# Side-chain choices for a nanobody against an HTH cro/C1-type protein

The target is an HTH cro/C1-type domain-containing protein.

Target sequence: MSISYKRLWKLLIDRDMKKKDLIEASGISTASMAKLGRGDNITTEVLLKICKALDCELEDIMEIDRG

Starting nanobody: QVQLVESGGGVVQPGRSLRLSCAASGFTSGIRRMGWYRQAPGKQRELVARIRIIVGRINYADSVKGRFTISRDNSKNTMYLQMNSLKPEDTAVYYCAATVRIALDIAEEYWGQGTQVTVSS

Predicted complex (target, then binder):
Amino acid sequence: MSISYKRLWKLLIDRDMKKKDLIEASGISTASMAKLGRGDNITTEVLLKICKALDCELEDIMEIDRG
Amino acid sequence: QVQLVESGGGVVQPGRSLRLSCAASGFTSGIRRMGWYRQAPGKQRELVARIRIIVGRINYADSVKGRFTISRDNSKNTMYLQMNSLKPEDTAVYYCAATVRIALDIAEEYWGQGTQVTVSS
């Protein structure tokens, strides 16, 4: 069981947003963005900054991948 | 100057329909959220319907689900509220509201002047 961020990447594509645009909008570090892109563990603080920037809920950017 | 202008209110009989419009102008930043609120005399203002623009999420108050539909016309920067099967308890002043991001972590809310909807026989 893992967490997938496929919804986030699709949202960025659909809105013609680059990762740099998300970094600028959310204030997360480039290191945090890199972890997110690799699927590494990230803090809930980072997730909340992204949701605030995108005006969304956690479920809009992530889902449980049960395998 | 930032401005939200509502229109389409009026007096109708129960069971009838109205369509409210909210025209947004003067916004230099992207609008993140738009919605309709209503306030009946002696009551607090309550959410009716809201669109979160970036993700496309729509929320309705339970009391209006299935009867009201919120929509947008992006070409005219106009939001609509289609109100079907109107009831006397829907009587209120209806306000258009928008939230814009003005800085990294700062958002501001803007409100229209309101339009009266009265449902009465």

The target's site combines helical residues, including Leu11, Arg15, Glu24 to Ser26 and Lys52 to Leu54, with a loop carrying Asp55, Cys56 and Glu57. The nanobody meets it with all three binding loops, CDR1, CDR2 and CDR3. Numbering is sequential along each chain and follows no antibody scheme.

All structures and outcomes here are computed, and none has been confirmed by experiment. Each variant is made from the best design so far and compared with it.

## Leu104→Thr

What happens when a CDR3 leucine becomes a smaller, polar threonine?

Result: Predicted binding is stronger, and Thr104 is kept. Leucine rested against the target's Ala25 and Ser26, whereas threonine hydrogen-bonds to the backbone of Glu24, which may suit this helix end better. The binder's Arg32 also gains a hydrogen bond to the target's Ala53 backbone, and binder Ile54 meets target Leu11.

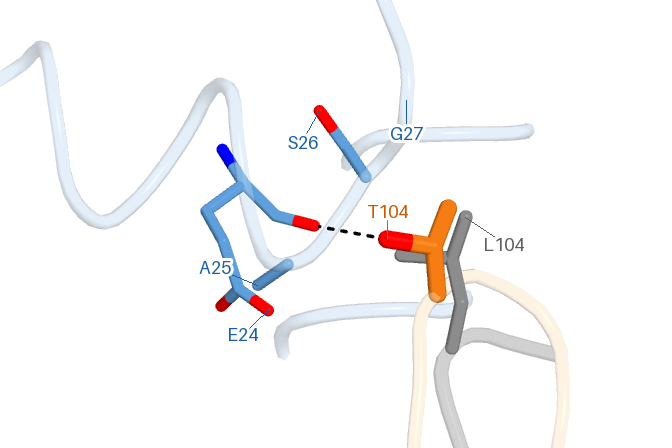
Leu104→Thr beside target Glu24 to Gly27, with the old side chain gray, the new one orange and target residues blue. The close-ups each come from a single predicted structure, whose polar contacts are dashed; the description keeps to bonds found in a majority of the models.

## Ala107→Leu

How does a larger hydrophobic side chain fare further along CDR3?

Result: Computed binding goes up sharply, and Leu107 is carried forward. Alanine had no steady contact, but leucine reaches the target's Lys52, probably using the lysine's hydrocarbon stem. The binder's Asp105 also gains contacts with target Ala25 and Lys52, while binder Arg33 settles against target Asp55.

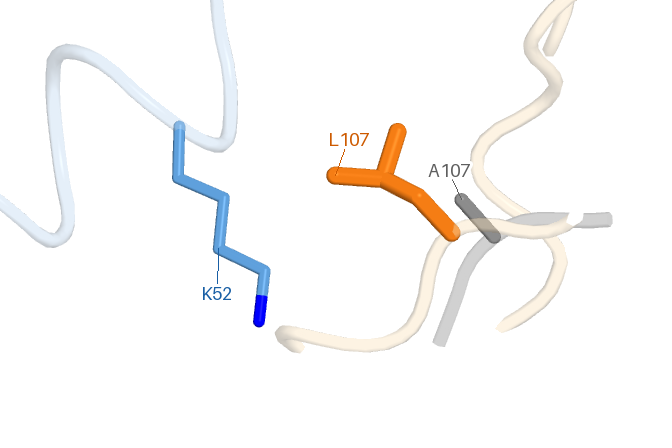
Ala107→Leu beside target Lys52.

## Val55→Lys

What follows when a CDR2 valine becomes a long, charged lysine?

Result: The substitution is expected to hurt badly, so valine stays. It nestles against the target's Leu11, Cys56 and Asp60, and with lysine the nanobody cannot be placed reliably. Burying a charge in this partly nonpolar spot may cost more than nearby acids repay.

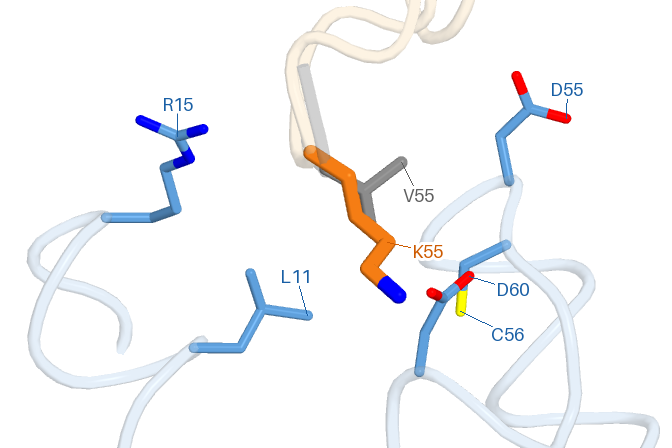
Val55→Lys overlaid on the earlier pose, near target Leu11, Cys56 and Asp60.

## Ile54→Glu

How does an acid compare with isoleucine in CDR2?

Result: Predicted binding is far weaker, and Ile54 remains. Isoleucine lies against the target's Leu11 and Leu54 while its backbone hydrogen-bonds to Arg15. The variant has no dependable binding pose, plausibly because two leucines cannot replace the water around a carboxylate.

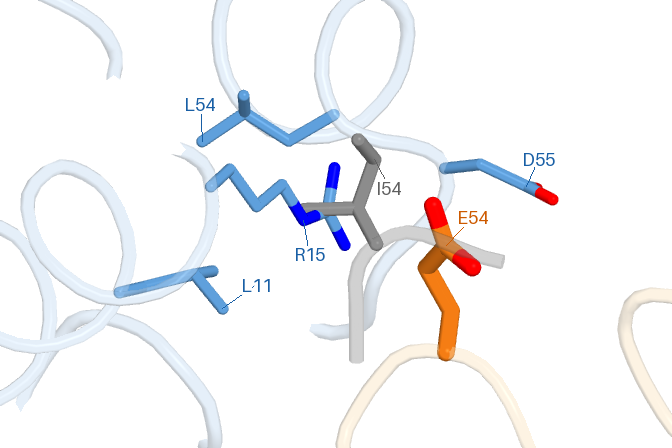
Ile54→Glu among target Leu11, Arg15, Leu54 and Asp55.

## Asp105→Lys

What does reversing a charge in CDR3 do?

Result: It is predicted to destabilize the complex greatly, so Asp105 stays. Aspartate forms a salt bridge with the target's Lys52. Lysine keeps the backbone hydrogen bond to target Ala25 and touches Ser26, but loses that bridge and sits near the target's Lys49, which probably repels it. Binder Leu107 also loses its contact with target Lys52.

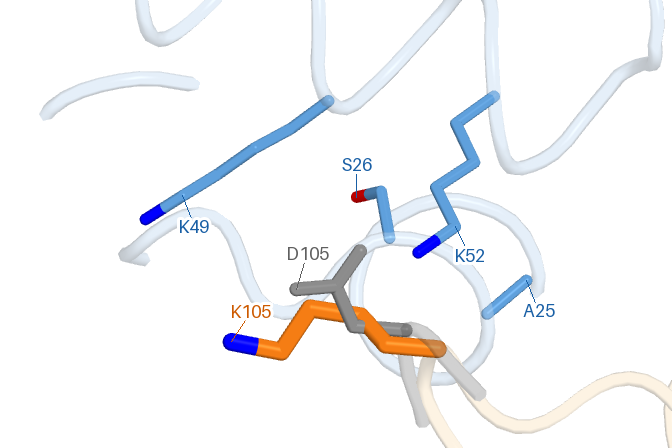
Asp105→Lys with target Ala25, Ser26, Lys49 and Lys52.

## Gly56→Arg

What if a CDR2 glycine becomes a bulky, positive arginine?

Result: The substitution is expected to help, and Arg56 joins the design. Glycine only grazed the target's Arg15, whereas arginine lies against it. Their like charges are close, but arginines can stack, and the added contact may outweigh the repulsion.

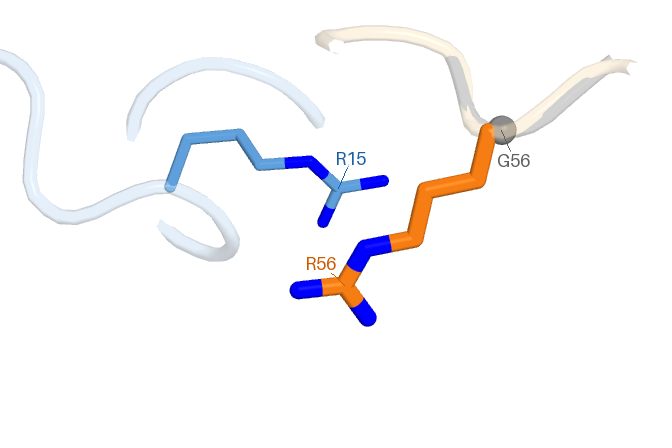
Gly56→Arg beside target Arg15.

## Arg33→Lys

Does it matter which positive residue occupies this CDR1 position?

Result: Computed binding goes down steeply, and Arg33 is retained. Both residues touch the target's Asp55 and form a salt bridge with it, so local contacts do not explain the drop. Elsewhere, binder Asp105 loses a salt bridge to target Lys49 that appeared with Gly56→Arg.

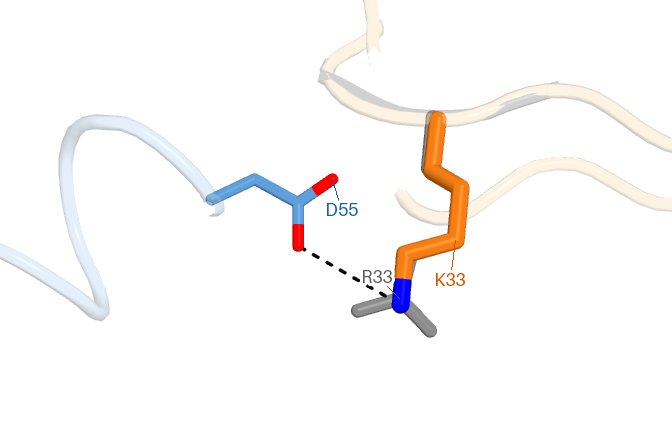
Arg33→Lys beside target Asp55.

## Leu107→Thr

How does threonine fare in place of this CDR3 leucine?

Result: Predicted binding is weaker, so leucine stays. Like alanine, threonine makes no steady contact and seems too short to reach the target's Lys52. Binder Val55 also parts from target Leu11, and binder Asp105 loses its bridge to target Lys49.

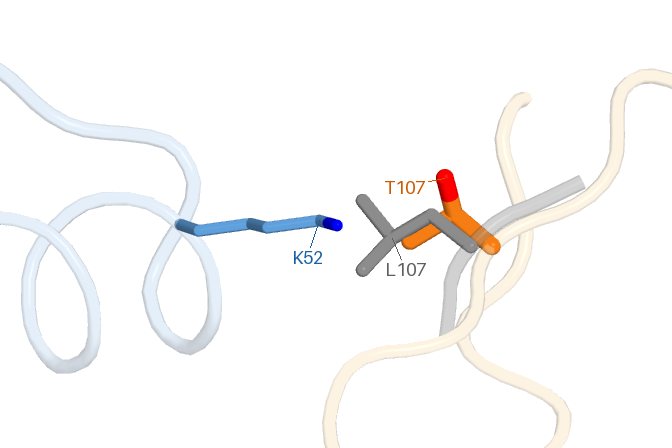
Leu107→Thr beside target Lys52.

## Ile54→Val

What comes of trimming one carbon from this CDR2 side chain?

Result: The trim is expected to hurt and is not kept. Valine preserves the contacts with the target's Leu11, Leu54 and Arg15, but may fill the space less snugly. The bridge from binder Asp105 to target Lys49 also disappears.

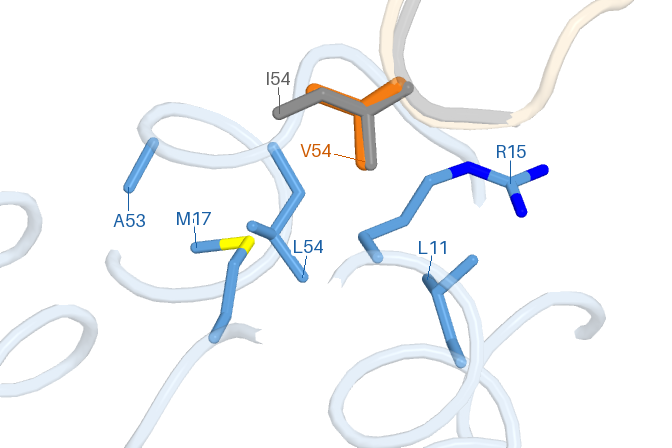
Ile54→Val among target Leu11, Arg15, Met17, Ala53 and Leu54.

## Arg52→Asn

What happens when a short, neutral amide replaces this CDR2 arginine?

Result: Computed binding goes down sharply, and Arg52 remains. Arginine leans on the target's Asp55 and forms a salt bridge with Glu57. Asparagine yields no trustworthy pose, probably because it lacks the charge and reach to engage this acidic loop.

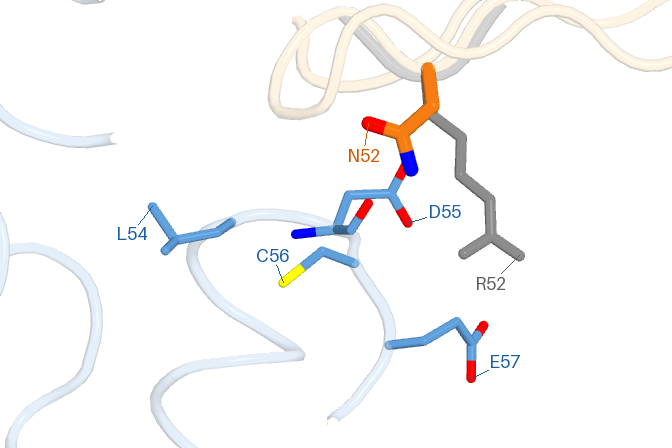
Arg52→Asn overlaid on the earlier pose, beside target Leu54 to Glu57.

## Leu107→Asp

Does a negative charge help or hurt at this CDR3 position?

Result: Predicted binding is much weaker, so Leu107 stays. Aspartate might seem a natural partner for the target's Lys52, yet it makes no steady contact. Binder Arg101 trades its packing for hydrogen bonds to the target backbone, and binder Asp105 loses its backbone bond to target Ala25. Nonpolar reach appears to count for more here than opposite charge.

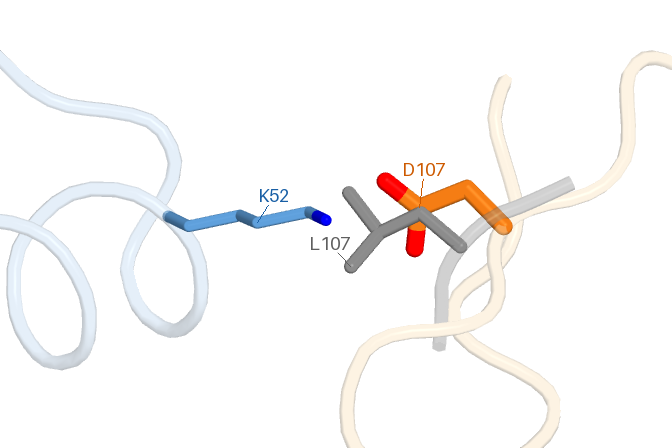
Leu107→Asp beside target Lys52.

## Thr104→Asn

How does one small polar residue compare with another in CDR3?

Result: Asparagine is predicted to destabilize the complex severely, and Thr104 is retained. Threonine touches the target's Glu24 and hydrogen-bonds to its backbone, while asparagine merely brushes Glu24 through Gly27. The neighboring binder Asp105 loses its bonds to target Ala25 and Lys49, suggesting that threonine helps position the loop.

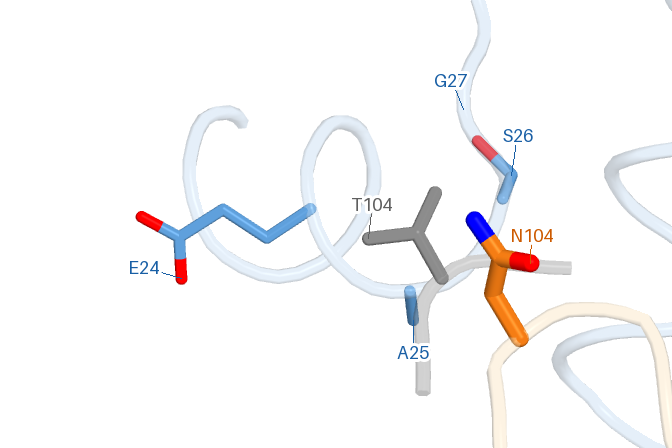
Thr104→Asn alongside target Glu24 to Gly27.

## Arg52→Gly

What if this CDR2 position has no side chain at all?

Result: The substitution is expected to hurt greatly and is set aside. No reliable pose emerges. Glycine has nothing to replace arginine's contacts with the target's Asp55 and Glu57, and it may also loosen the loop.

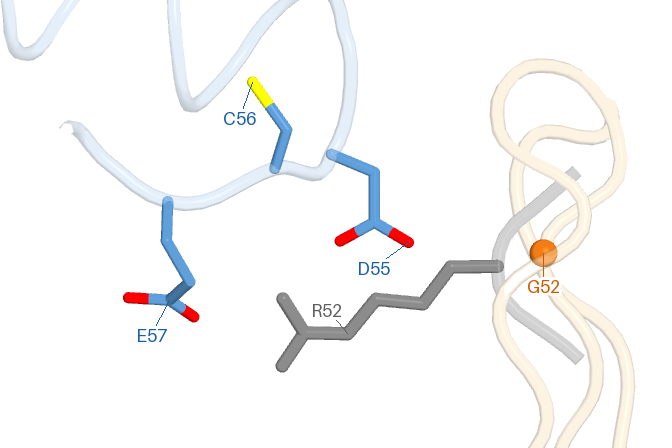
Arg52→Gly overlaid on the earlier pose, beside target Asp55, Cys56 and Glu57.

## Arg101→Leu

What does exchanging a CDR3 arginine for a hydrophobic leucine do?

Result: It is predicted to stabilize the complex, and Leu101 is carried forward. Both residues rest on the target's Ala25, so the contacts alone do not explain the gain. Leucine may cover alanine's methyl group without the cost of partly burying a charge.

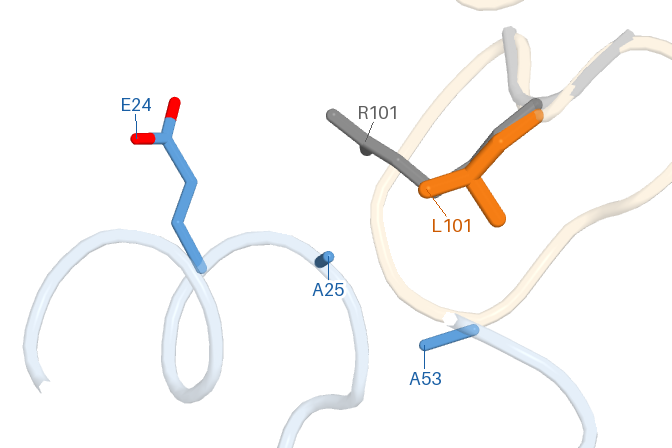
Arg101→Leu near target Glu24, Ala25 and Ala53.

## Arg52→Lys

How does lysine compare with arginine in CDR2?

Result: Predicted binding is essentially unchanged, and the design keeps Arg52. Lysine reproduces both the contact with the target's Asp55 and the salt bridge with Glu57. A long, positive side chain appears to be enough here, unlike at binder position 33.

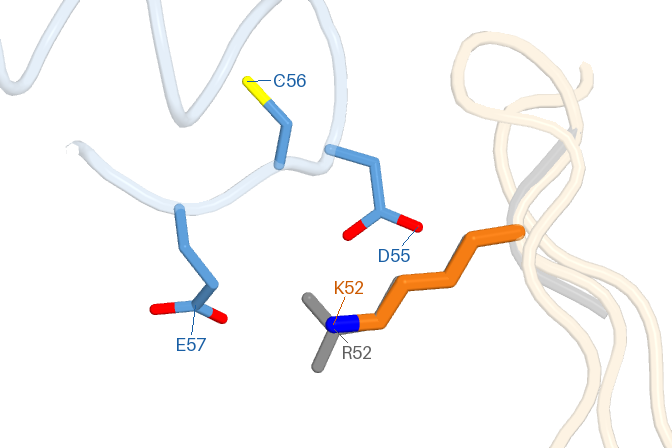
Arg52→Lys beside target Asp55, Cys56 and Glu57.

## Ile54→Gln

How does a polar but uncharged residue fare at this CDR2 position?

Result: Computed binding goes down a long way, so isoleucine stays. With glutamine, the nanobody's placement is uncertain. Since glutamate behaves similarly, polarity itself, even without charge, probably suits the target's Leu11 and Leu54 poorly.

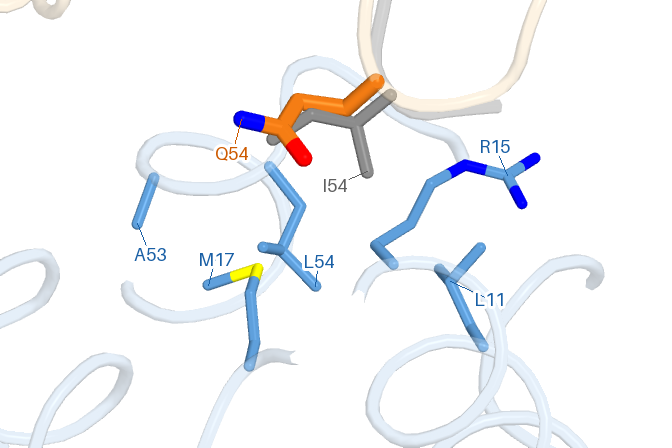
Ile54→Gln overlaid on the earlier pose, near target Leu11, Arg15 and Leu54.

## Arg52→Pro

What is the effect of a rigid proline in CDR2?

Result: Predicted binding is far weaker, and Arg52 remains. The variant finds no convincing pose. Proline cannot supply arginine's salt bridge to the target's Glu57, and its ring may also distort the binder's backbone.

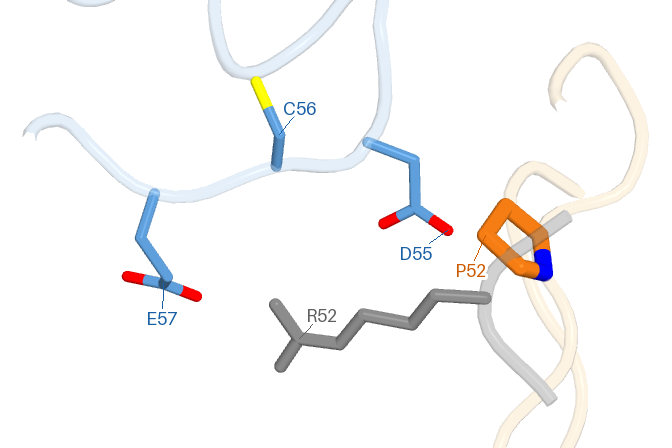
Arg52→Pro beside target Asp55, Cys56 and Glu57.

## Arg32→Asn

What happens when this CDR1 arginine becomes a compact amide?

Result: The substitution is expected to hurt substantially, so Arg32 stays. Asparagine keeps the hydrogen bond to the target's Ala53 backbone but no longer lies against Asp55, and binder Asp105 loses its bridge to target Lys49. Arginine's length, and perhaps its charge, seem to matter beyond that hydrogen bond.

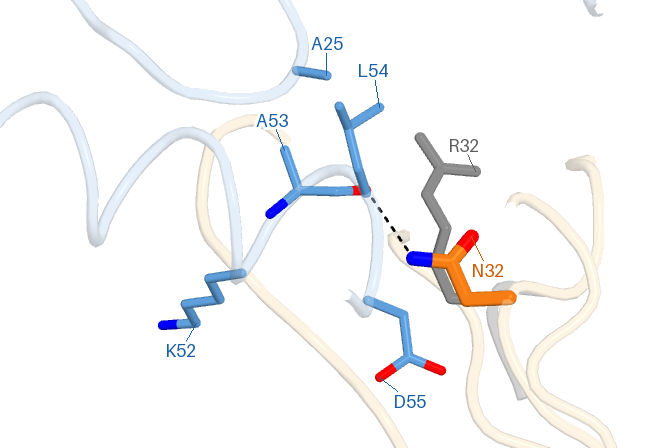
Arg32→Asn near target Ala25 and Lys52 to Asp55.

## The best design and what the target favors

The best design carries Gly56→Arg/Arg101→Leu/Leu104→Thr/Ala107→Leu. Its predicted binding is far stronger than the starting nanobody's, and its interface is modelled with confidence.

Final sequence: QVQLVESGGGVVQPGRSLRLSCAASGFTSGIRRMGWYRQAPGKQRELVARIRIIVRRINYADSVKGRFTISRDNSKNTMYLQMNSLKPEDTAVYYCAATVLIATDILEEYWGQGTQVTVSS

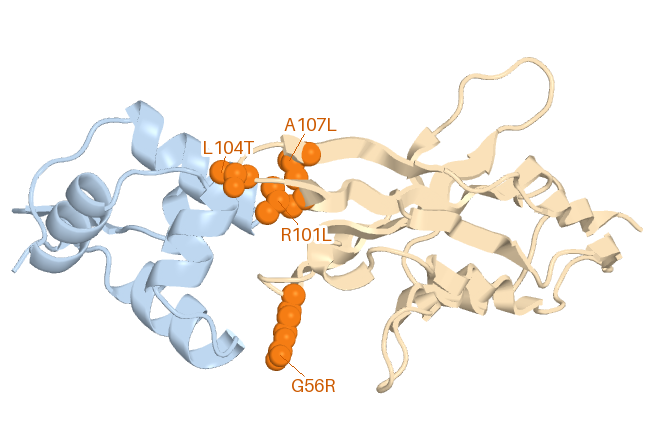
The whole final complex, with the target pale blue, the binder pale orange and side chains that differ from the start as orange spheres.

Facing the target's acidic loop at Asp55 and Glu57, the predictions favor long, positive side chains: arginine at binder positions 32 and 33, and arginine or lysine at 52. Around the target's Leu11 and Leu54, they favor the binder's branched, nonpolar Ile54 and Val55, with Arg56 alongside on target Arg15.

In CDR3, they favor leucines at 101 and 107 to cover target Ala25 and Lys52, threonine at 104 to bond with the target's Glu24 backbone, and aspartate at 105 to pair with target Lys49 and Lys52.

The predictions argue against polar or smaller residues at binder position 54, lysine at 33, 55 or 105, asparagine at 32 or 104, short neutral residues at 52, and small or acidic ones at 107.